The target is a Wzt C-terminal domain-containing protein from unclassified Candidatus Rokubacteria.

Target sequence: MLKAMLVCDLVIREEGTRKVSLIGVTHRISASRFPTTTRTLGVYAALTDALGAYRMRLDLTRLEDPTVTEQVGDLTVVFHDRNSLGEVTFDLSDLVLERPGTYQFRLRSDERVVGIVSLDVVQSLQAGGGP

Starting binder sequence: GRVRDADGLIVYFFLTVFRPPGGEPVEAIYLLSSDDDAEAEREAREYAVRVLMDYFDLTDAEEVRDRLTVRQLN

Predicted complex (target, then binder):
Amino acid sequence: MLKAMLVCDLVIREEGTRKVSLIGVTHRISASRFPTTTRTLGVYAALTDALGAYRMRLDLTRLEDPTVTEQVGDLTVVFHDRNSLGEVTFDLSDLVLERPGTYQFRLRSDERVVGIVSLDVVQSLQAGGGP
Amino acid sequence: GRVRDADGLIVYFFLTVFRPPGGEPVEAIYLLSSDDDAEAEREAREYAVRVLMDYFDLTDAEEVRDRLTVRQLN
């Protein structure tokens, strides 16, 4: 069961504890020109009620044209206790966004979508760009 | 309820906003385990200050603390 799914600039884990920092949580990014390449983004998911090894894949789609979907992450996690929090983190370097739009990251385990988080990508205008 | 860690402690989620002088606010979420709401918030503030000082290469913990708001989400 998904408990949280977030987009941020960086995920930091404190050594020797279970403390986690999700720095720069965001719902929107902007660029003046497209295509644009993002800086590194973190996609974090927290889950419960999972036990065993899971191959987790992360897809990115723009809702305005959902027939175009790109796999942007792929990793294996092992969950040891169904009743405790399990975590999945993707570091996405140099993600290229072709167009502005409403983007959605979809976390999959096999064929099942287990989590979704949206990211609004907007075009910022240069000075004098109009009303 | 609330989600627990492997030791049975509650996993707390805190939303923080750091407002650096002359810069954009930075939102973060901090996760930590505790068995007491007030202690968890105190720990979250201290942890957030340490992380922000390291991430932004800052040297004045009191200034960071003064510009930080913390809110429990769960």

All structures and effects described here are unverified predictions from a structural model, not measurements.

Q: Is changing the binder's leucine 32 to phenylalanine favourable for binding?

A: No, it is predicted to be highly unfavourable. Both side chains rest against target Lys19 from the binder's second strand, but the mutant loses the hydrogen bond from binder Tyr47 to target Ser21. The bulkier ring may disturb its neighbours. The starting design remains the baseline, the best so far.

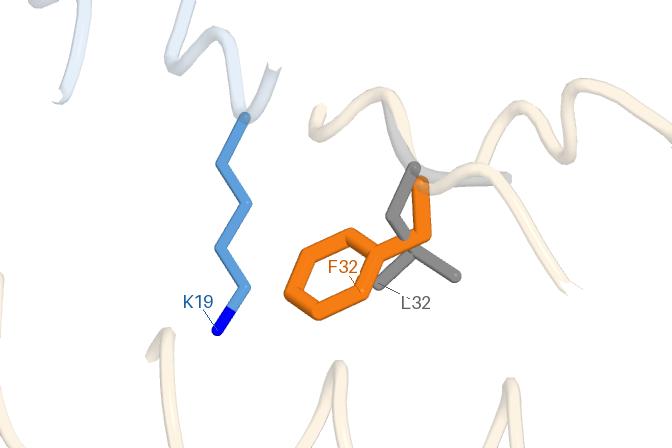
Leucine 32 to phenylalanine beside target Lys19, with the old side chain in gray, the new one in orange and target residues in blue. These views use one predicted model apiece and draw its polar contacts as dashes; the text follows the consensus of the predictions, so the two can differ.

Q: Does a mutant with valine 11 to phenylalanine and leucine 31 to histidine outperform the baseline?

A: No, its predicted binding is far worse. Val11, in the first strand, touches target Leu85, while Leu31 pairs its backbone with target Val20 and leans on Leu22. A polar histidine may suit that greasy spot poorly, but the mutant cannot be placed reliably, and neither change can be singled out.

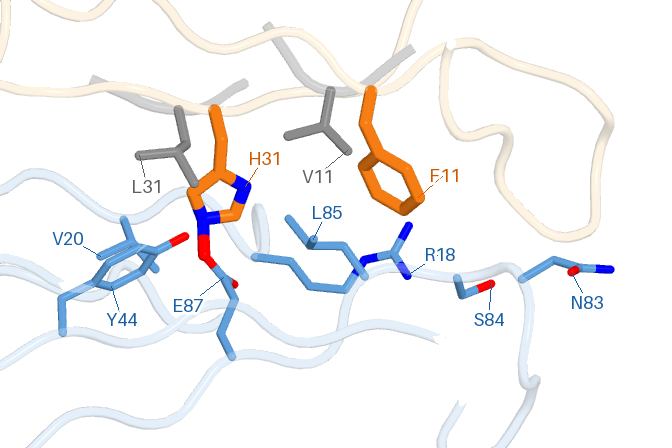
Valine 11 to phenylalanine and leucine 31 to histidine, with target residues including Val20, Tyr44 and Leu85.

Q: With tyrosine 47 to arginine and valine 51 to leucine, does the binder gain or lose affinity?

A: It is predicted to lose a great deal. In the baseline's first helix, Tyr47 lies against target Glu14 and Lys19 and hydrogen-bonds to Ser21, while Val51 meets target Ile23. Charge repulsion from Lys19 or crowding at Ile23 is conceivable, but there is no trustworthy bound structure to check.

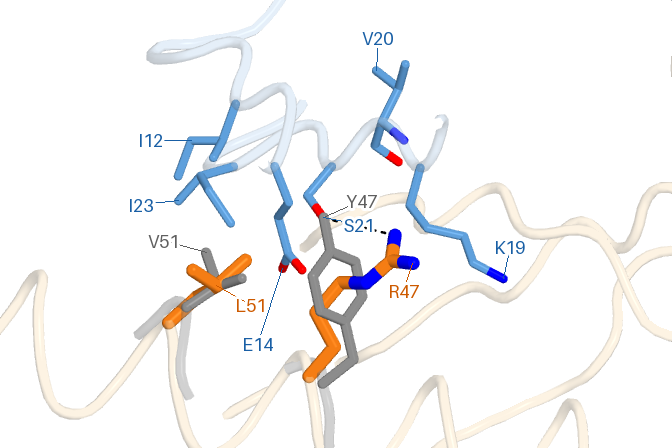
Tyrosine 47 to arginine and valine 51 to leucine, near target Glu14, Lys19, Ser21 and Ile23.

Q: How do glutamate 27 to aspartate and tyrosine 55 to phenylalanine alter recognition of the target?

A: Predicted recognition worsens. Binder residue 27 keeps its backbone hydrogen bonds to target Gly24 and Val25, and the ring at 55 still covers target Leu10 and Ile23. Binder Leu31 even reaches target Tyr44, so the contacts leave the decline unexplained.

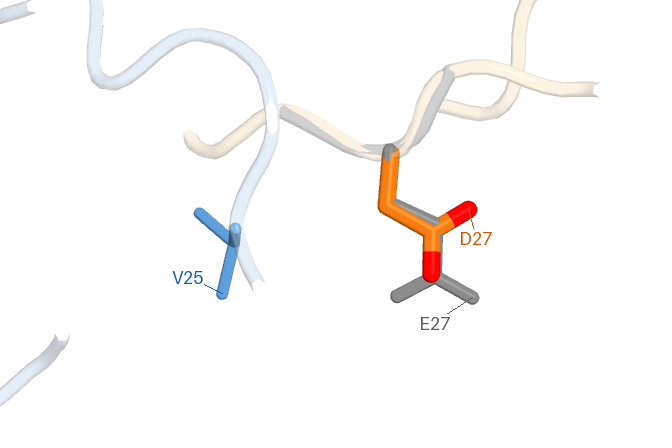
Glutamate 27 to aspartate beside target Val25.

Q: Is valine 26 to tyrosine a favourable change?

A: No, the prediction is strongly unfavourable. Val26, in the second strand, only grazes target Ile23 and Gly24. Tyrosine settles against both and hydrogen-bonds to the Gly24 backbone, and binder Leu31 picks up target Tyr44. These added contacts do not account for the result.

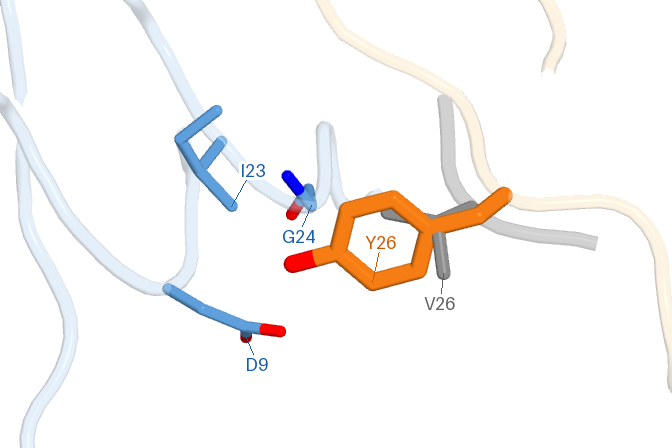
Valine 26 to tyrosine, with target Asp9, Ile23 and Gly24.

Q: Does the aspartate 7 to asparagine mutant outperform the baseline?

A: No, it underperforms in predicted binding. Binder Asp7 sits in a loop and forms a salt bridge with target Arg18. Neutral asparagine hardly reaches that arginine, and binder Asp5 loses its own bridge to it, suggesting that the negative charge helps hold this loop in place.

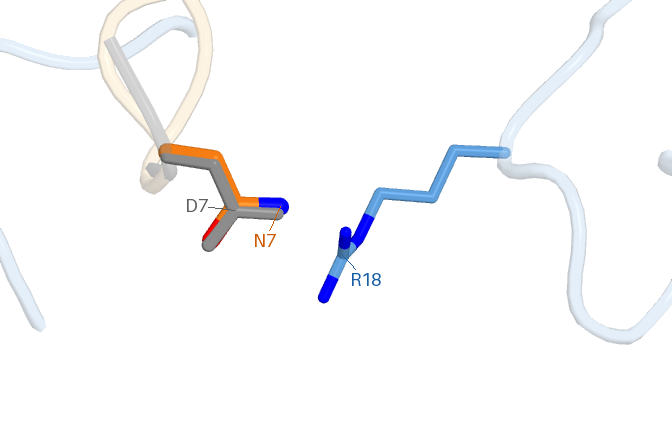
Aspartate 7 to asparagine beside target Arg18.

Q: Does aspartate 5 to serine, together with isoleucine 29 to leucine, raise or lower affinity?

A: Predicted affinity falls sharply, and no dependable binding arrangement emerges. Serine cannot make Asp5's salt bridge to target Arg18. Leucine reshapes a strand side chain that nestles among target Leu6, Leu22 and Val25. Either could be responsible.

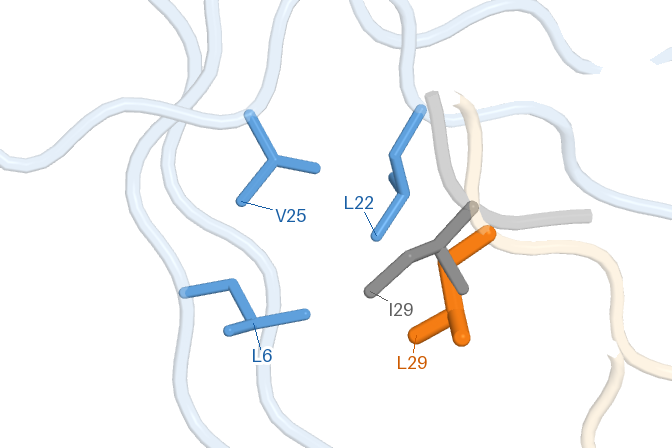
Isoleucine 29 to leucine among target Leu6, Leu22 and Val25.

Q: What do arginine 4 to threonine and phenylalanine 13 to leucine do to recognition?

A: It is predicted to become far worse. In the baseline, loop residue Arg4 makes a backbone hydrogen bond with target Leu85, and Phe13, in the first strand, just brushes target Ala4. The mutant's position on the target is uncertain, so the cause stays unclear.

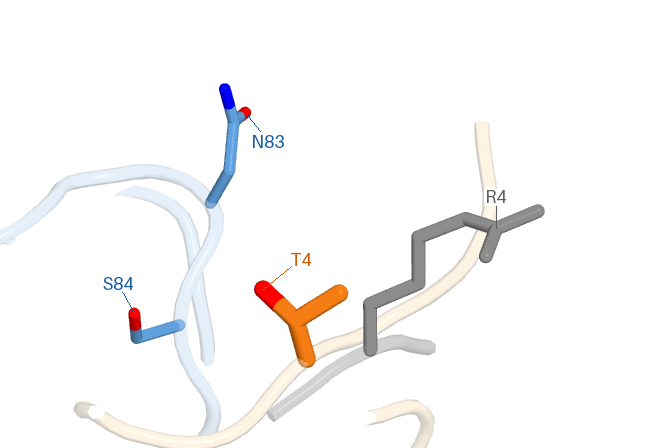
Arginine 4 to threonine near target Asn83 and Ser84.

Q: Is aspartate 7 to glutamate favourable for binding?

A: No, it is modelled as unfavourable. Glutamate keeps the charge but loses the salt bridge to target Arg18, although binder Leu31 gains contact with target Tyr44. Taken with the asparagine result, this suggests that position 7 needs both aspartate's charge and its short reach.

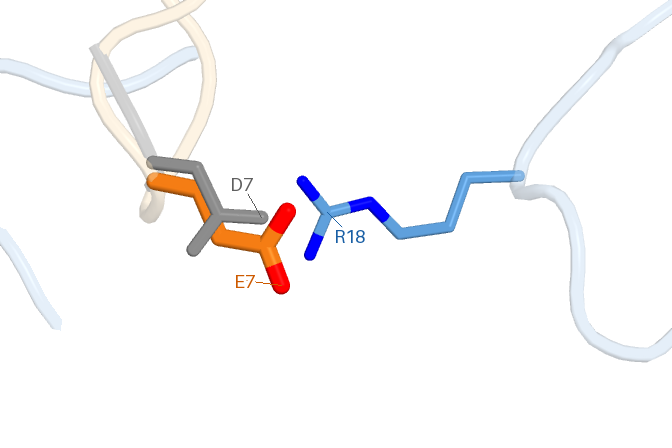
Aspartate 7 to glutamate beside target Arg18.

Q: Does a mutant with leucine 31 to isoleucine and arginine 50 to lysine outperform the baseline?

A: Yes, it is predicted to bind better. Ile31 keeps the backbone bond to target Val20 and extends its packing from Leu22 to Val20 and Tyr44. In the first helix, Lys50 retains the salt bridge to target Glu14 without arginine's close approach to positively charged Lys19. Snugger packing and less repulsion could both help, even though binder Leu32 slips off target Lys19. The pair enters the baseline.

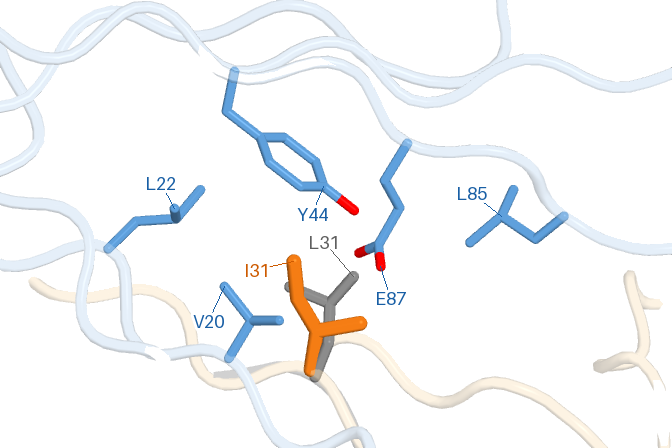
Leucine 31 to isoleucine, with target residues including Val20, Leu22 and Tyr44.

Q: With tyrosine 30 to proline and aspartate 66 to alanine, is affinity gained or lost?

A: The model predicts a loss. Tyr30 rests on target Ser21, which proline scarcely touches, and position 66, in the second helix, has no lasting target contact either way. The first helix gains packing, including binder Val51 against target Ile12, but binder Tyr47 loses its hydrogen bond to target Ser21. Proline lacks a backbone NH and may distort the strand, though its effect is not isolated.

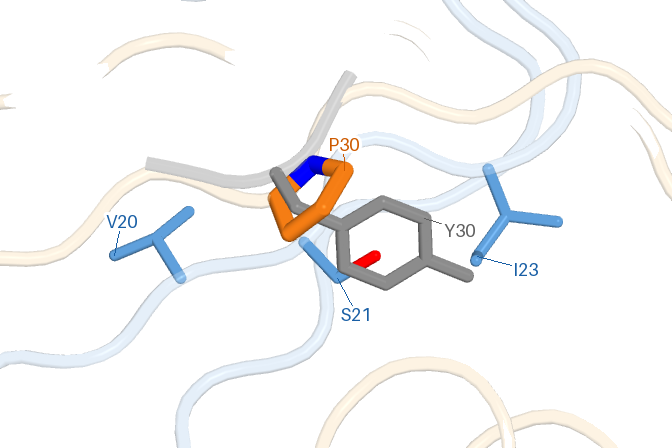
Tyrosine 30 to proline near target Val20, Ser21 and Ile23.

Q: How does isoleucine 29 to valine alter recognition?

A: Predicted recognition improves. Valine keeps the backbone bond to target Leu22 and the hydrophobic contacts with Leu6, Leu22 and Val25, while binder Phe13 now sits against target Ala4. The smaller branched side chain may let the surfaces settle closer. Val29 joins the baseline.

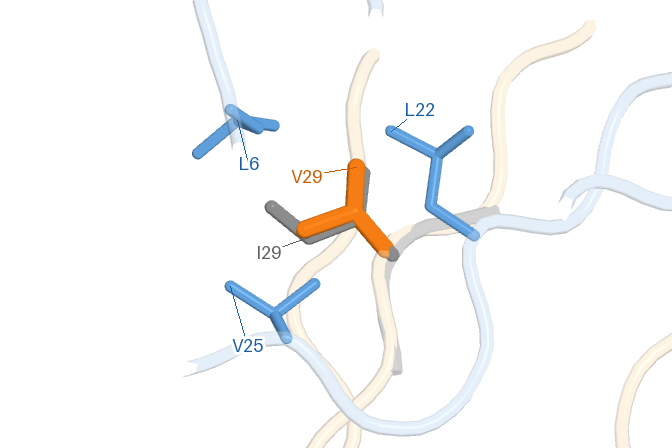
Isoleucine 29 to valine among target Leu6, Leu22 and Val25.

Q: Are valine 11 to serine and tyrosine 47 to glutamine favourable together?

A: Yes, the pair is predicted to be favourable. Ser11 still touches target Leu85. Gln47 gives up contact with target Glu14 but stays against Lys19, keeps the hydrogen bond to Ser21 and adds one to the Val20 backbone. The binder's early loop also shifts: Val3 leaves target Lys3, Thr48 and Leu85 for Asn83, and Asp5 approaches target Asn83 and the like-charged Asp81. Glutamine's extra bond is a plausible contributor, but the credit is shared, and both changes are kept.

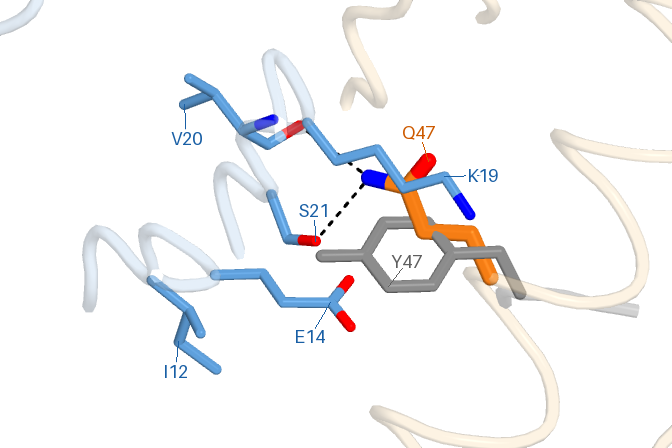
Tyrosine 47 to glutamine, with target residues including Lys19, Val20 and Ser21.

Q: Does the aspartate 5 to phenylalanine mutant outperform the baseline?

A: No, it falls far behind in predicted binding. The ring lies against target Arg18, Ser84 and Leu85, but forfeits the salt bridge to Arg18 and the hydrogen bond to Ser84. Binder Ala6 loses its hydrogen bond to target Asp81, and binder Val3 and Ser11 lose packing. Aspartate's polar anchoring seems to outweigh any repulsion from Asp81.

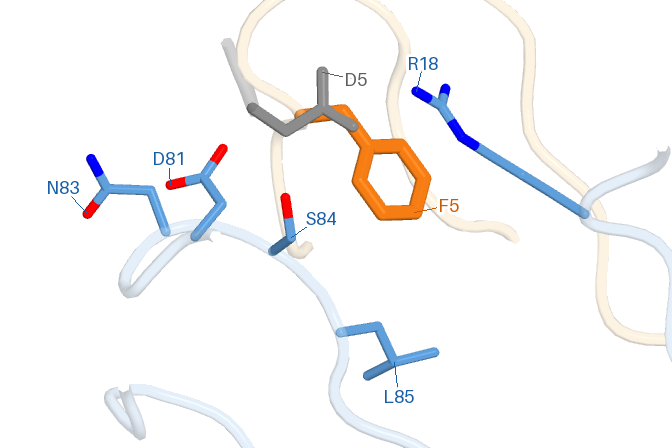
Aspartate 5 to phenylalanine, with target residues including Arg18, Asp81, Ser84 and Leu85.

Q: Do leucine 9 to histidine and glutamine 47 to methionine bring a gain or a loss in affinity?

A: A loss is predicted. Loop residue Leu9 only skims target Arg18, and histidine makes no stable contact. Met47 fits against target Lys19 and Val20 but lacks glutamine's hydrogen bonds. Binder Lys50 also loses its salt bridge to target Glu14, and binder Val51 leaves target Ser21. The missing polar links are a likely cause, though His9 may contribute.

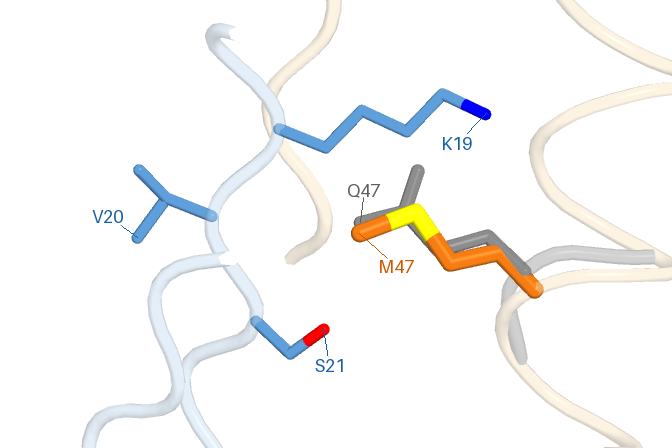
Glutamine 47 to methionine near target Lys19, Val20 and Ser21.

Q: How does tyrosine 30 to alanine affect recognition?

A: Predicted recognition is about the same, so the baseline stays. Alanine gives up the ring's contacts with target Ser21 and Ile23 and only brushes Val20. The ring appears dispensable, hinting that the earlier proline mutant suffered from something other than its removal.

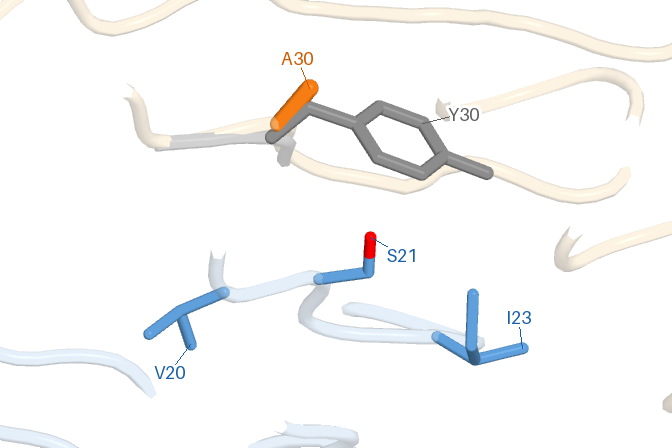
Tyrosine 30 to alanine near target Val20, Ser21 and Ile23.

The best design carries Ser11, Val29, Ile31, Gln47 and Lys50. It has a confidently modelled interface and is predicted to bind far better than the start.

Final binder sequence: GRVRDADGLISYFFLTVFRPPGGEPVEAVYILSSDDDAEAEREAREQAVKVLMDYFDLTDAEEVRDRLTVRQLN

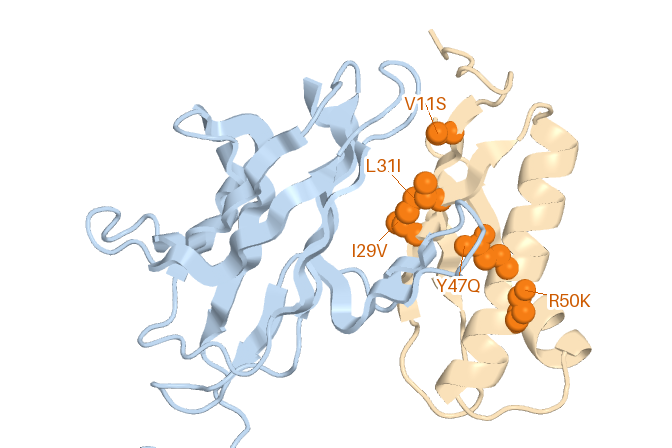
The final complex, with the target in pale blue, the binder in pale orange and side chains that differ from the start as orange spheres.

The predictions favour a binder strand that pairs, through residues 27, 29 and 31, with the target backbone between Val20 and Val25. Branched hydrophobic side chains suit it: valine at 29 against target Leu6, Leu22 and Val25, and probably isoleucine at 31 against target Val20, Leu22 and Tyr44. Binder position 30 tolerates alanine.

From the helix, the favoured design offers a hydrogen-bonding glutamine at 47 to target Val20 and Ser21, a lysine at 50 to target Glu14, and Val51 and Tyr55 to cover target Ile23. In the loop, the predictions favour aspartates at 5 and 7, both facing target Arg18. They argue against replacing those aspartates, adding aromatic bulk at 26 or 32, and probably putting proline in the pairing strand or giving up the hydrogen bonds at 47.